# Designing a minibinder against an ArsR-type helix-turn-helix protein

An exposed helix is awkward to grip: a binder must bury its nonpolar side chains while leaving neighbouring charges either solvated or paired. This was the problem posed by an HTH ArsR-type domain-containing protein from Candidatus Methanosuratincola. All structures and binding outcomes here were computed, and none came from an assay.

Target sequence, possibly one domain of the protein: MELPNDRINELRASVLKALCDPVRLKIIYALKDGERCMCELIPLLRRSQSTISKDLDMLYRSGILGRRTEGKKTIYWVSGEGVFRILEEVDRIAMRSISDLAKTFSQSERAM

Starting 69-residue minibinder: HLSKEEQLKELLEQFETYMSLLNYMIEKAEKAAGSGPSIYNGFTLEEAKEIRDIFTKHYAKRYKEIQAQ

Structure prediction before any mutation:
């Protein structure tokens, strides 16, 4: 039996690690409706420029964002809209967990 | 080792987290009502609202219990 090559899992992990942060998720959603430069993202996220720049680099290098340079501005956009389908599946996993927890709450009410 | 205030803070943060997802999902299902999937990860709009009510009752009870300590 052959398992997936370690390099495939390294690539998978690189993409998943880029998503594994609430601020980076906010960046992705801030770009849902169109491209933005860093100057537009700073006030939306209330983070330092250096922190946002690091997060944007992680998202770009993972393939989630595209970028281009116009003069001194760097403009970012979501290059793979599949990221939103991934996040919808994450929501479904979370909702299943929430539903199971609700059943537990209902059962403890009936236990007298 | 948590104080009463710390317990209440954690409880409210947990409640807000769960309610954020539940309200988001209910909102999406309401927008899709005309074309609405009867199923969103196995849940109807009515089931999602019922789950929200269960969570609200549970966290209200826990809040009162912690305050009464």
């Amino acid at each position: 039996m052959e398992l997936p090559n370690d390099r495939i899992n390294e690539l998978r992990a690189s993409v998943l690690k880029a998503l594994c942060d609430p601020v980076r998720l906010k960046i992705i959603y801030a770009l849902k409706d169109g491209e933005r430069c860093m100057c537009e993202l700073i006030p939306l996220l209330r983070r330092s420029q250096s922190t946002i720049s690091k997060d944007l680099d992680m998202l770009y290098r993972s393939g989630i964002l595209g970028r281009r340079t116009e003069g001194k501005k760097t403009i970012y956009w979501v290059s793979g809209e599949g990221v939103f389908r991934i996040l919808e599946e994450v929501d479904r996993i979370a909702m299943r967990s929430i539903s199971d927890l609700a059943k537990t709450f209902s059962q403890s009410e009936r236990a007298m | 080792h948590l104080s009463k205030e710390e317990q209440l803070k954690e409880l409210l943060e947990q409640f807000e987290t769960y309610m954020s997802l539940l309200n988001y999902m209910i909102e999406k299902a309401e927008k899709a009502a005309g074309s609405g999937p009867s199923i969103y990860n196995g849940f109807t709009l009515e089931e999602a609202k019922e789950i929200r009510d269960i969570f609200t009752k549970h966290y209200a009870k826990r809040y009162k219990e912690i305050q009464a300590q």

The binder initially laid two helices and their connecting loop along a target helix. That helix offered nonpolar Ala94, Met95, Ile98, Leu101, Ala102 and Phe105, with charged Glu88, Asp91 and Arg92 at one end. Each trial mutated the binder and was compared with the baseline, the best design up to that point.

## The two helices

In trial 1, Leu21Ala/Phe55Tyr was predicted to preserve affinity relative to the starting design. In the binder's first helix, Ala21 gave up leucine's packing on target Asp91, Ala94 and Ile98. In the second, Tyr55 lost target Leu101 but hydrogen-bonded to the Ile98 backbone. Losses and gains may have cancelled, and the baseline stayed.

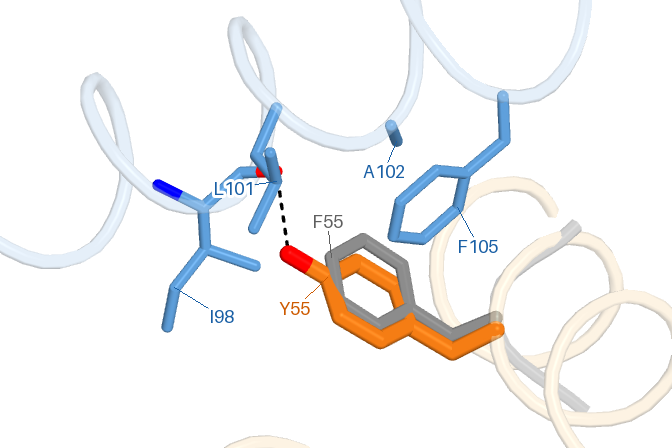
Phe55Tyr beside target Ile98, Leu101, Ala102 and Phe105, with the old side chain gray, the new one orange and target residues blue. Only one of the repeated predictions is pictured each time, with dashes for its possible hydrogen bonds; some don't hold up in repeat predictions, and the text doesn't count them.

Incorporating Leu21Phe/Ala48Ile in trial 2 boosted predicted affinity greatly. Phe21 kept leucine's contacts and added target Met95. From the second helix, Ile48 packed on the same methionine, which alanine had only grazed, and binder Ile51 joined in. Enclosing this flexible, nonpolar side chain plausibly explained the gain, although neither mutation was tested alone. Both entered the baseline.

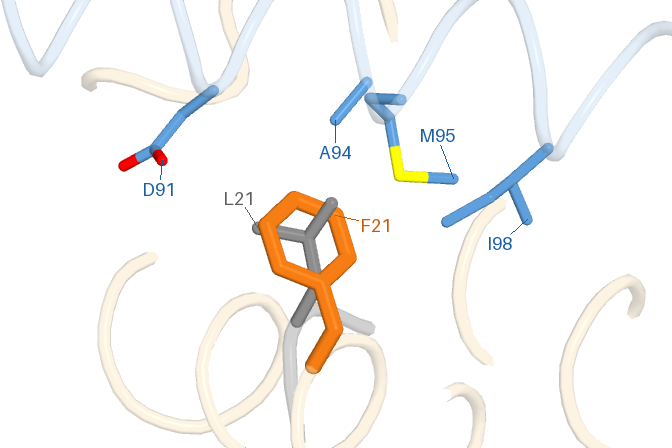
Leu21Phe with target Asp91, Ala94, Met95 and Ile98.

## The loop and the adjoining helical faces

For this binder, Asn41Ala in trial 3 was predicted to help binding. In the baseline, this loop asparagine made only a glancing contact with target Arg92. Ala41 packed on Asp91 and Arg92, and its backbone hydrogen-bonded to Glu88 and Arg92. Binder Tyr40 also gained packing on Glu88 and a hydrogen bond to Asp91. The smaller side chain probably let the loop settle closer, and it was carried forward.

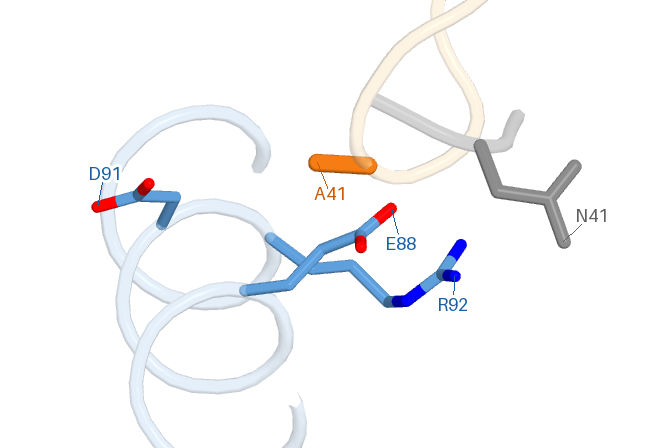
Asn41Ala near target Glu88, Asp91 and Arg92, with the old binder laid onto the new pose.

In trial 4, Phe21Tyr/Leu22Val/Tyr40Trp was predicted to reduce affinity. Tyr21 gained a hydrogen bond to target Asp91, but the shorter Val22 lost Met95, and Trp40 kept none of tyrosine's contacts with Glu88 and Asp91. The new bond apparently could not repay those losses.

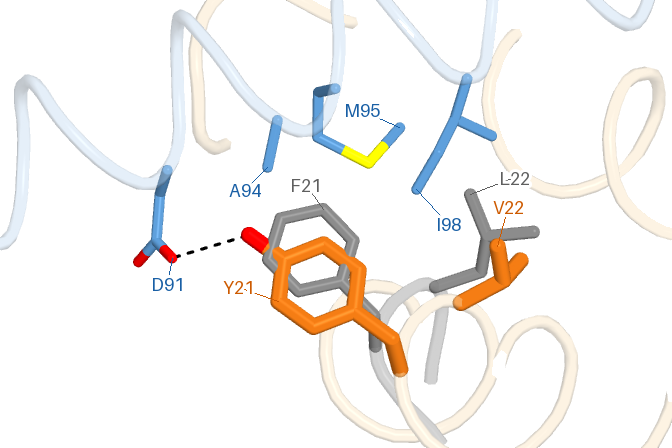
Phe21Tyr/Leu22Val with target Asp91, Ala94, Met95 and Ile98.

Incorporating Leu22Asn/Tyr24Phe/Phe55Trp in trial 5 cut predicted affinity sharply. Polar Asn22 barely reached target Met95, while position 24 in the first helix remained peripheral. Trp55 hydrogen-bonded to the Ile98 backbone but lost Ala102, and binder Tyr59 came off Phe105. Poorer nonpolar packing along both helices was a likely cause.

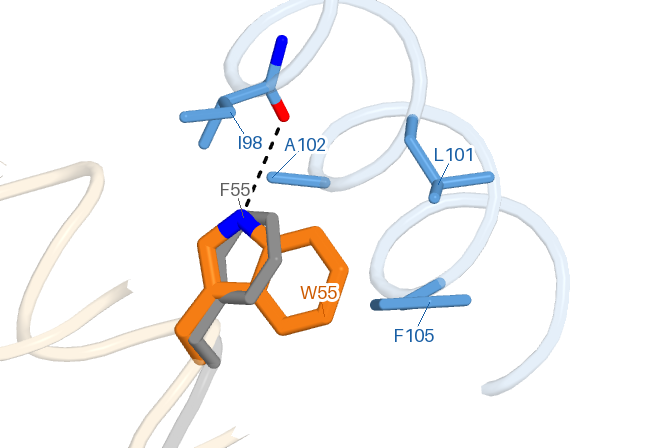
Phe55Trp with target Ile98, Leu101, Ala102 and Phe105.

In trial 6, Tyr18Leu/Ala33Glu hindered binding in the prediction. Both sites lay in the first helix. Leu18 packed on target Ile98 as tyrosine had, and position 33 had no lasting target contact before or after. Binder Tyr59 lost Phe105, but the contacts offered little further explanation.

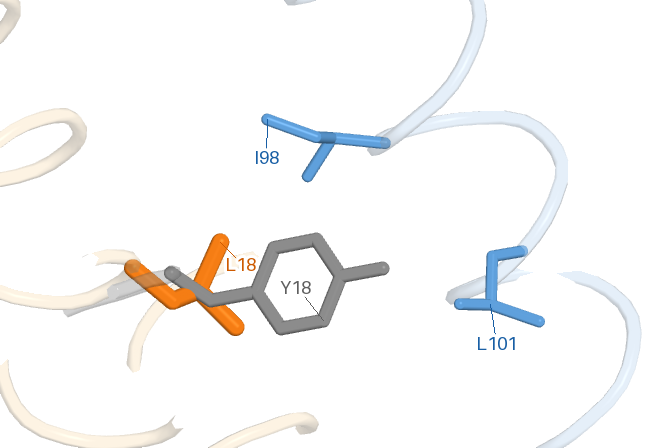
Tyr18Leu beside target Ile98 and Leu101.

Compared with the baseline, Tyr18Phe/Leu22Ala in trial 7 was predicted to lower affinity. Phe18 added target Leu101 to its Ile98 contact, but Ala22 scarcely reached Met95, and binder Ile48 lost that methionine too. As in trials 4 and 5, replacing Leu22 may have uncovered Met95, though this was never isolated.

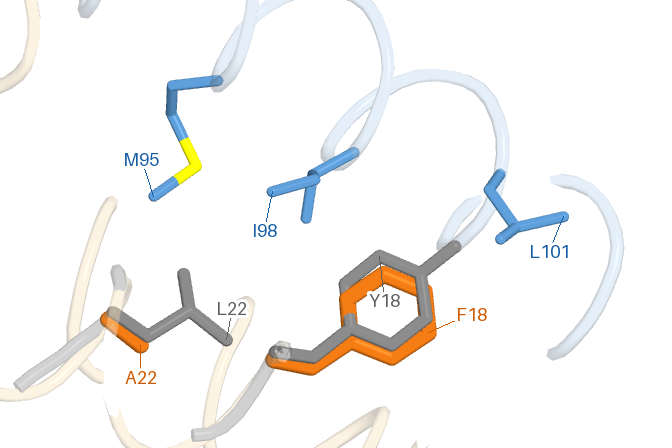
Tyr18Phe/Leu22Ala with target Met95, Ile98 and Leu101.

## The second helix and the central patch

Incorporating Phe55Ile/Lys57Arg in trial 8 left predicted affinity about the same. Arg57 formed a salt bridge with target Glu109, which lysine had only brushed. Meanwhile Ile55 lost Leu101, and binder Ile54 and Tyr59 lost Phe105. The ion pair may have offset the thinner packing, and neither mutation was kept.

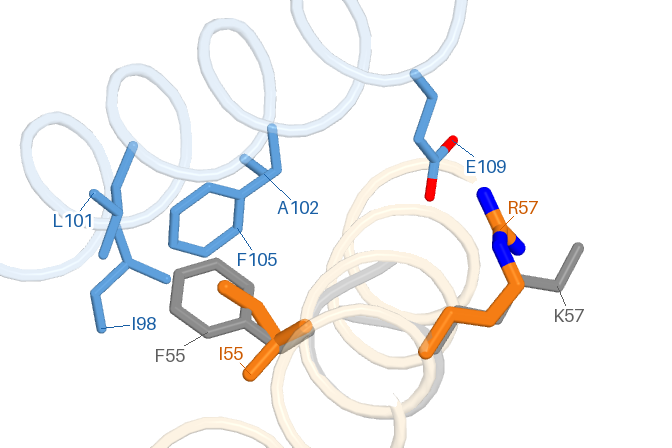
Phe55Ile/Lys57Arg with target Ile98, Leu101, Ala102, Phe105 and Glu109.

Tyr18Asn/Ile51Thr, in trial 9, was predicted to be roughly binding-neutral. Asn18 largely withdrew from target Ile98, and Thr51 held Met95 while releasing Ser99 and Ala102. Binder Leu22 picked up Ile98, perhaps compensating. The baseline stayed, but neither original side chain appeared indispensable.

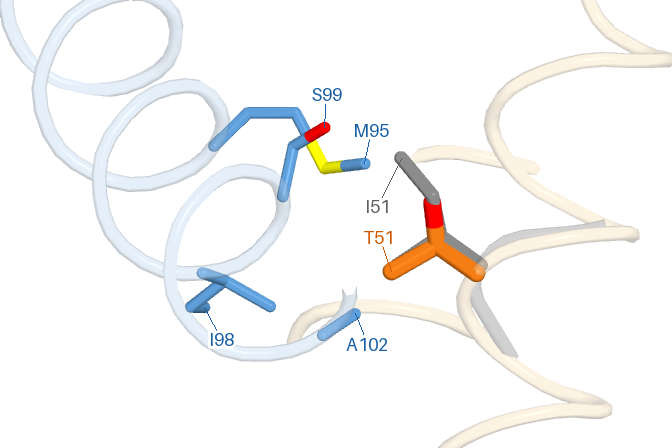
Ile51Thr with target Met95, Ile98, Ser99 and Ala102.

In trial 10, Phe21Trp was predicted to weaken affinity relative to the baseline. Tryptophan still packed on target Asp91, Ala94 and Ile98 but lost Met95. This single mutation suggested that ring shape mattered more than size, since the larger indole covered less of the patch.

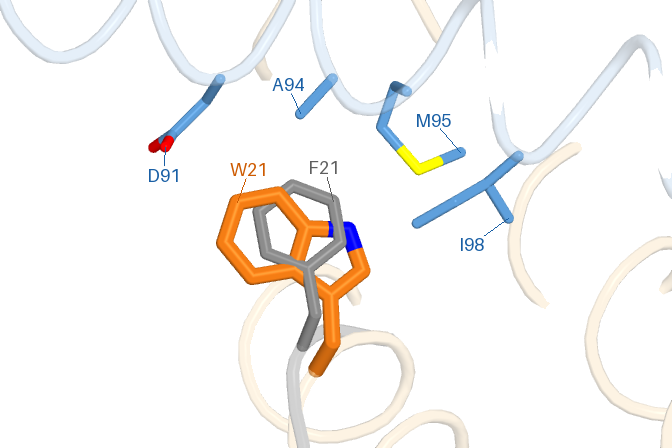
Phe21Trp with target Asp91, Ala94, Met95 and Ile98.

## Position 21 and the loop

Incorporating Phe21Pro/Gly42Met in trial 11 caused a large fall in predicted affinity. Pro21 retained none of phenylalanine's packing, and, lacking an amide hydrogen, may also have disturbed the first helix. Met42 merely skimmed target Arg96, as glycine had skimmed Arg92. Its loop neighbours suffered too: Tyr40 lost packing on Glu88, and Ala41 on Asp91 and Arg92.

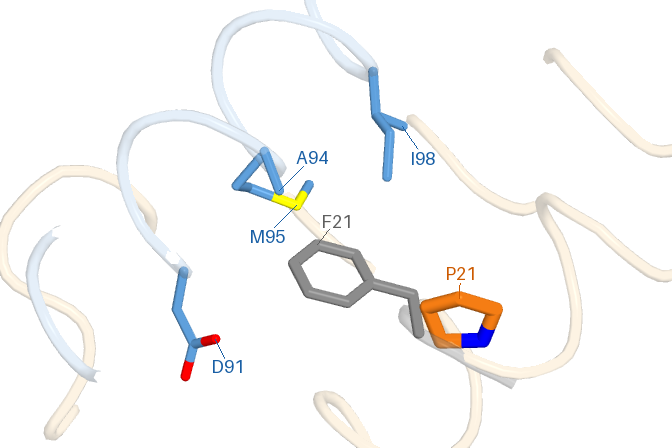
Phe21Pro with target Asp91, Ala94, Met95 and Ile98.

For this binder, Phe43Ala in trial 12 made little difference to predicted binding. Removing the loop's phenyl ring sacrificed packing on target Met95 and Ser99, and binder Ile48 also lost Met95. Visible contacts evidently need not contribute much, so a contact with Met95 was not valuable in every case. The baseline kept Phe43.

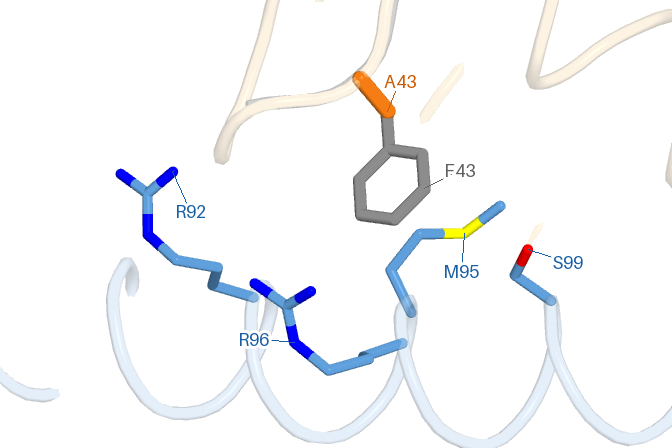
Phe43Ala with target Arg92, Met95, Arg96 and Ser99.

In trial 13, Phe21Trp/Tyr24Phe/Lys57Asn was predicted to reduce affinity greatly. Trp21 again missed target Met95. Position 24 still only grazed Tyr29 and Asp91, as position 57 did Glu109. The drop exceeded that for Phe21Trp alone, perhaps through loss of a hydroxyl or a positive charge near those acidic residues, but the contacts did not show why.

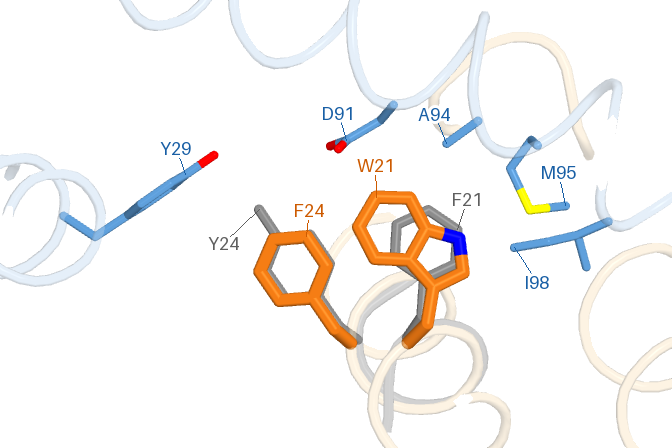
Phe21Trp/Tyr24Phe with target Tyr29, Asp91, Ala94, Met95 and Ile98.

## Across the loop and both helices

Incorporating Ala41Trp/Ile48Trp/Phe55Tyr in trial 14 lowered predicted affinity drastically. No reliable bound arrangement emerged, so new contacts could not be assigned. Ala41 had sat against target Asp91 and Arg92, and Ile48 against Met95, so indoles may have crowded these sites. Tyr55 had been tolerated in trial 1, albeit in a different background.

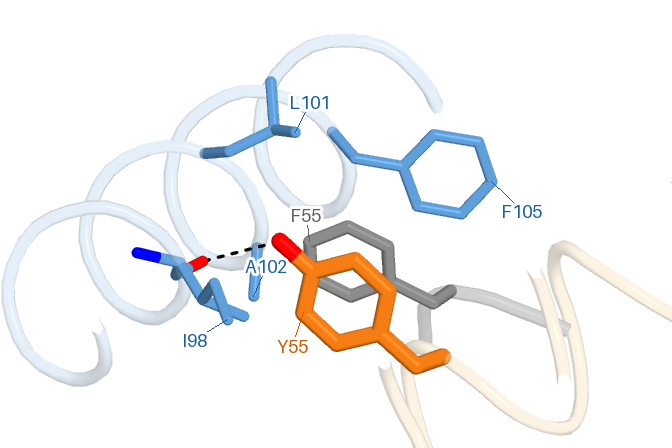
Phe55Tyr with target Ile98, Leu101, Ala102 and Phe105.

In trial 15, Tyr18Pro/Phe21Met was predicted to hinder binding. Pro18 still packed on target Ile98, although proline generally strains a helix. Met21 kept Asp91 and Ile98 but lost Ala94 and Met95, suggesting that a flexible chain covered this surface less well than a phenyl ring.

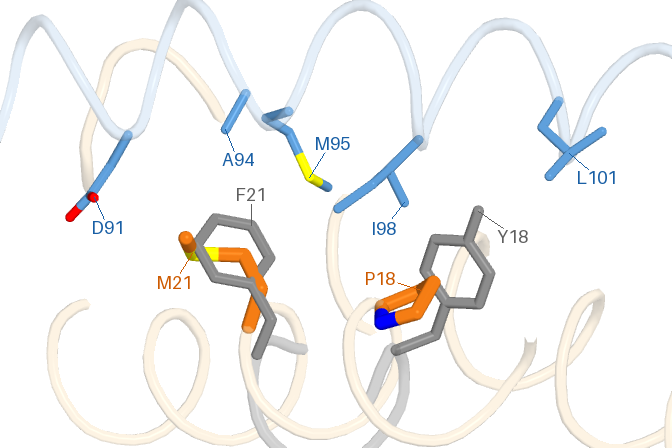
Tyr18Pro/Phe21Met with target Asp91, Ala94, Met95, Ile98 and Leu101.

Against the baseline, Ala41Tyr/Phe55Tyr/Tyr59Glu in trial 16 was predicted to reduce affinity severely. Again the binder could not be placed with confidence. A large ring may have displaced the loop from target Asp91 and Arg92, while Glu59 put a charge where tyrosine had packed on Phe105. Their effects could not be separated from that of Tyr55.

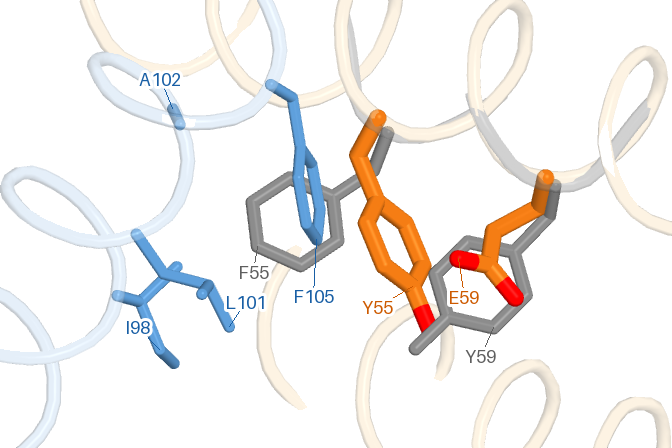
Phe55Tyr/Tyr59Glu near target Ile98, Leu101, Ala102 and Phe105, with the variant laid onto the earlier design's pose.

Incorporating Ser38Ala/Glu47Lys/Ile51Val in trial 17 boosted predicted affinity. Loop position 38 stayed clear of the target. In the second helix, Lys47 now brushed target Ser99, and Val51 kept Met95 and Ser99 but released Ala102. Binder Phe43 traded Ser99 for Arg92. These small shifts did not clearly explain the gain, and all three mutations entered the baseline.

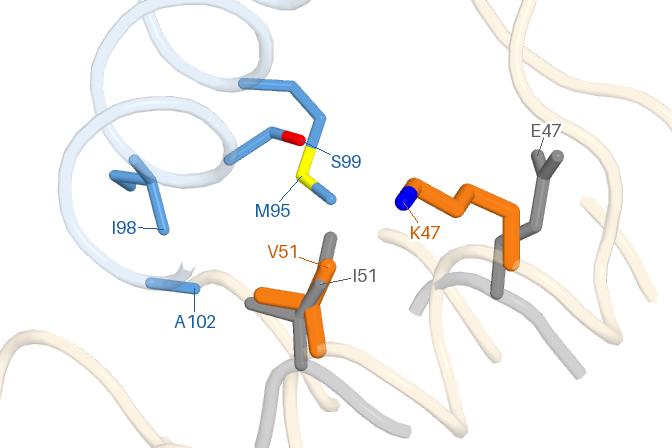
Glu47Lys/Ile51Val with target Met95, Ile98, Ser99 and Ala102.

## The whole interface

The best design came from trial 17 and carried Leu21Phe/Ser38Ala/Asn41Ala/Glu47Lys/Ala48Ile/Ile51Val. It was predicted to bind far better than the starting design, with a confidently modelled interface.

Final sequence: HLSKEEQLKELLEQFETYMSFLNYMIEKAEKAAGSGPAIYAGFTLEKIKEVRDIFTKHYAKRYKEIQAQ

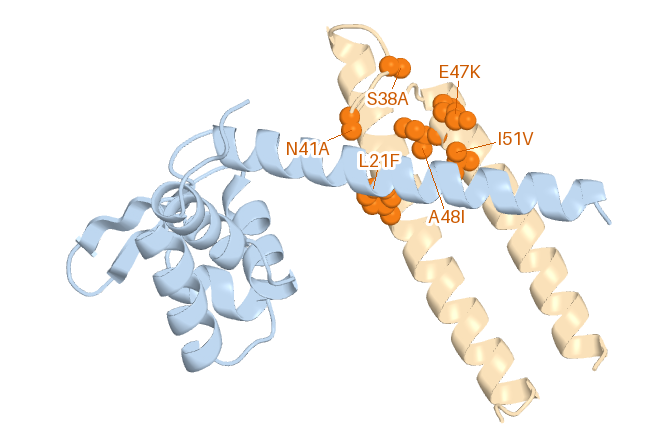
The final complex, with the target pale blue, the binder pale orange and side chains that differ from the start as orange spheres.

The predictions favored nonpolar cover over target Met95 and Ile98. Binder Phe21 spanned both, supported by Leu22, while Ile48 and Val51 met Met95 from the second helix. Farther along, Phe55 covered target Ile98, Leu101, Ala102 and Phe105, with binder Ile54, His58 and Tyr59 also on Phe105. At the charged end, they favored a small residue at binder position 41, with its backbone bonding to target Glu88, and Tyr40 bonding to Asp91. Binder positions 18, 43, 51 and 55 tolerated some substitutions.

The predictions disfavored tryptophan at position 21 and, with less certainty because other mutations accompanied them, bulky rings at 41 and 48, shorter or polar replacements for Leu22, and prolines in the first helix. Overall, they favored close packing and a snug loop over a new hydrogen bond or salt bridge gained at the expense of packing.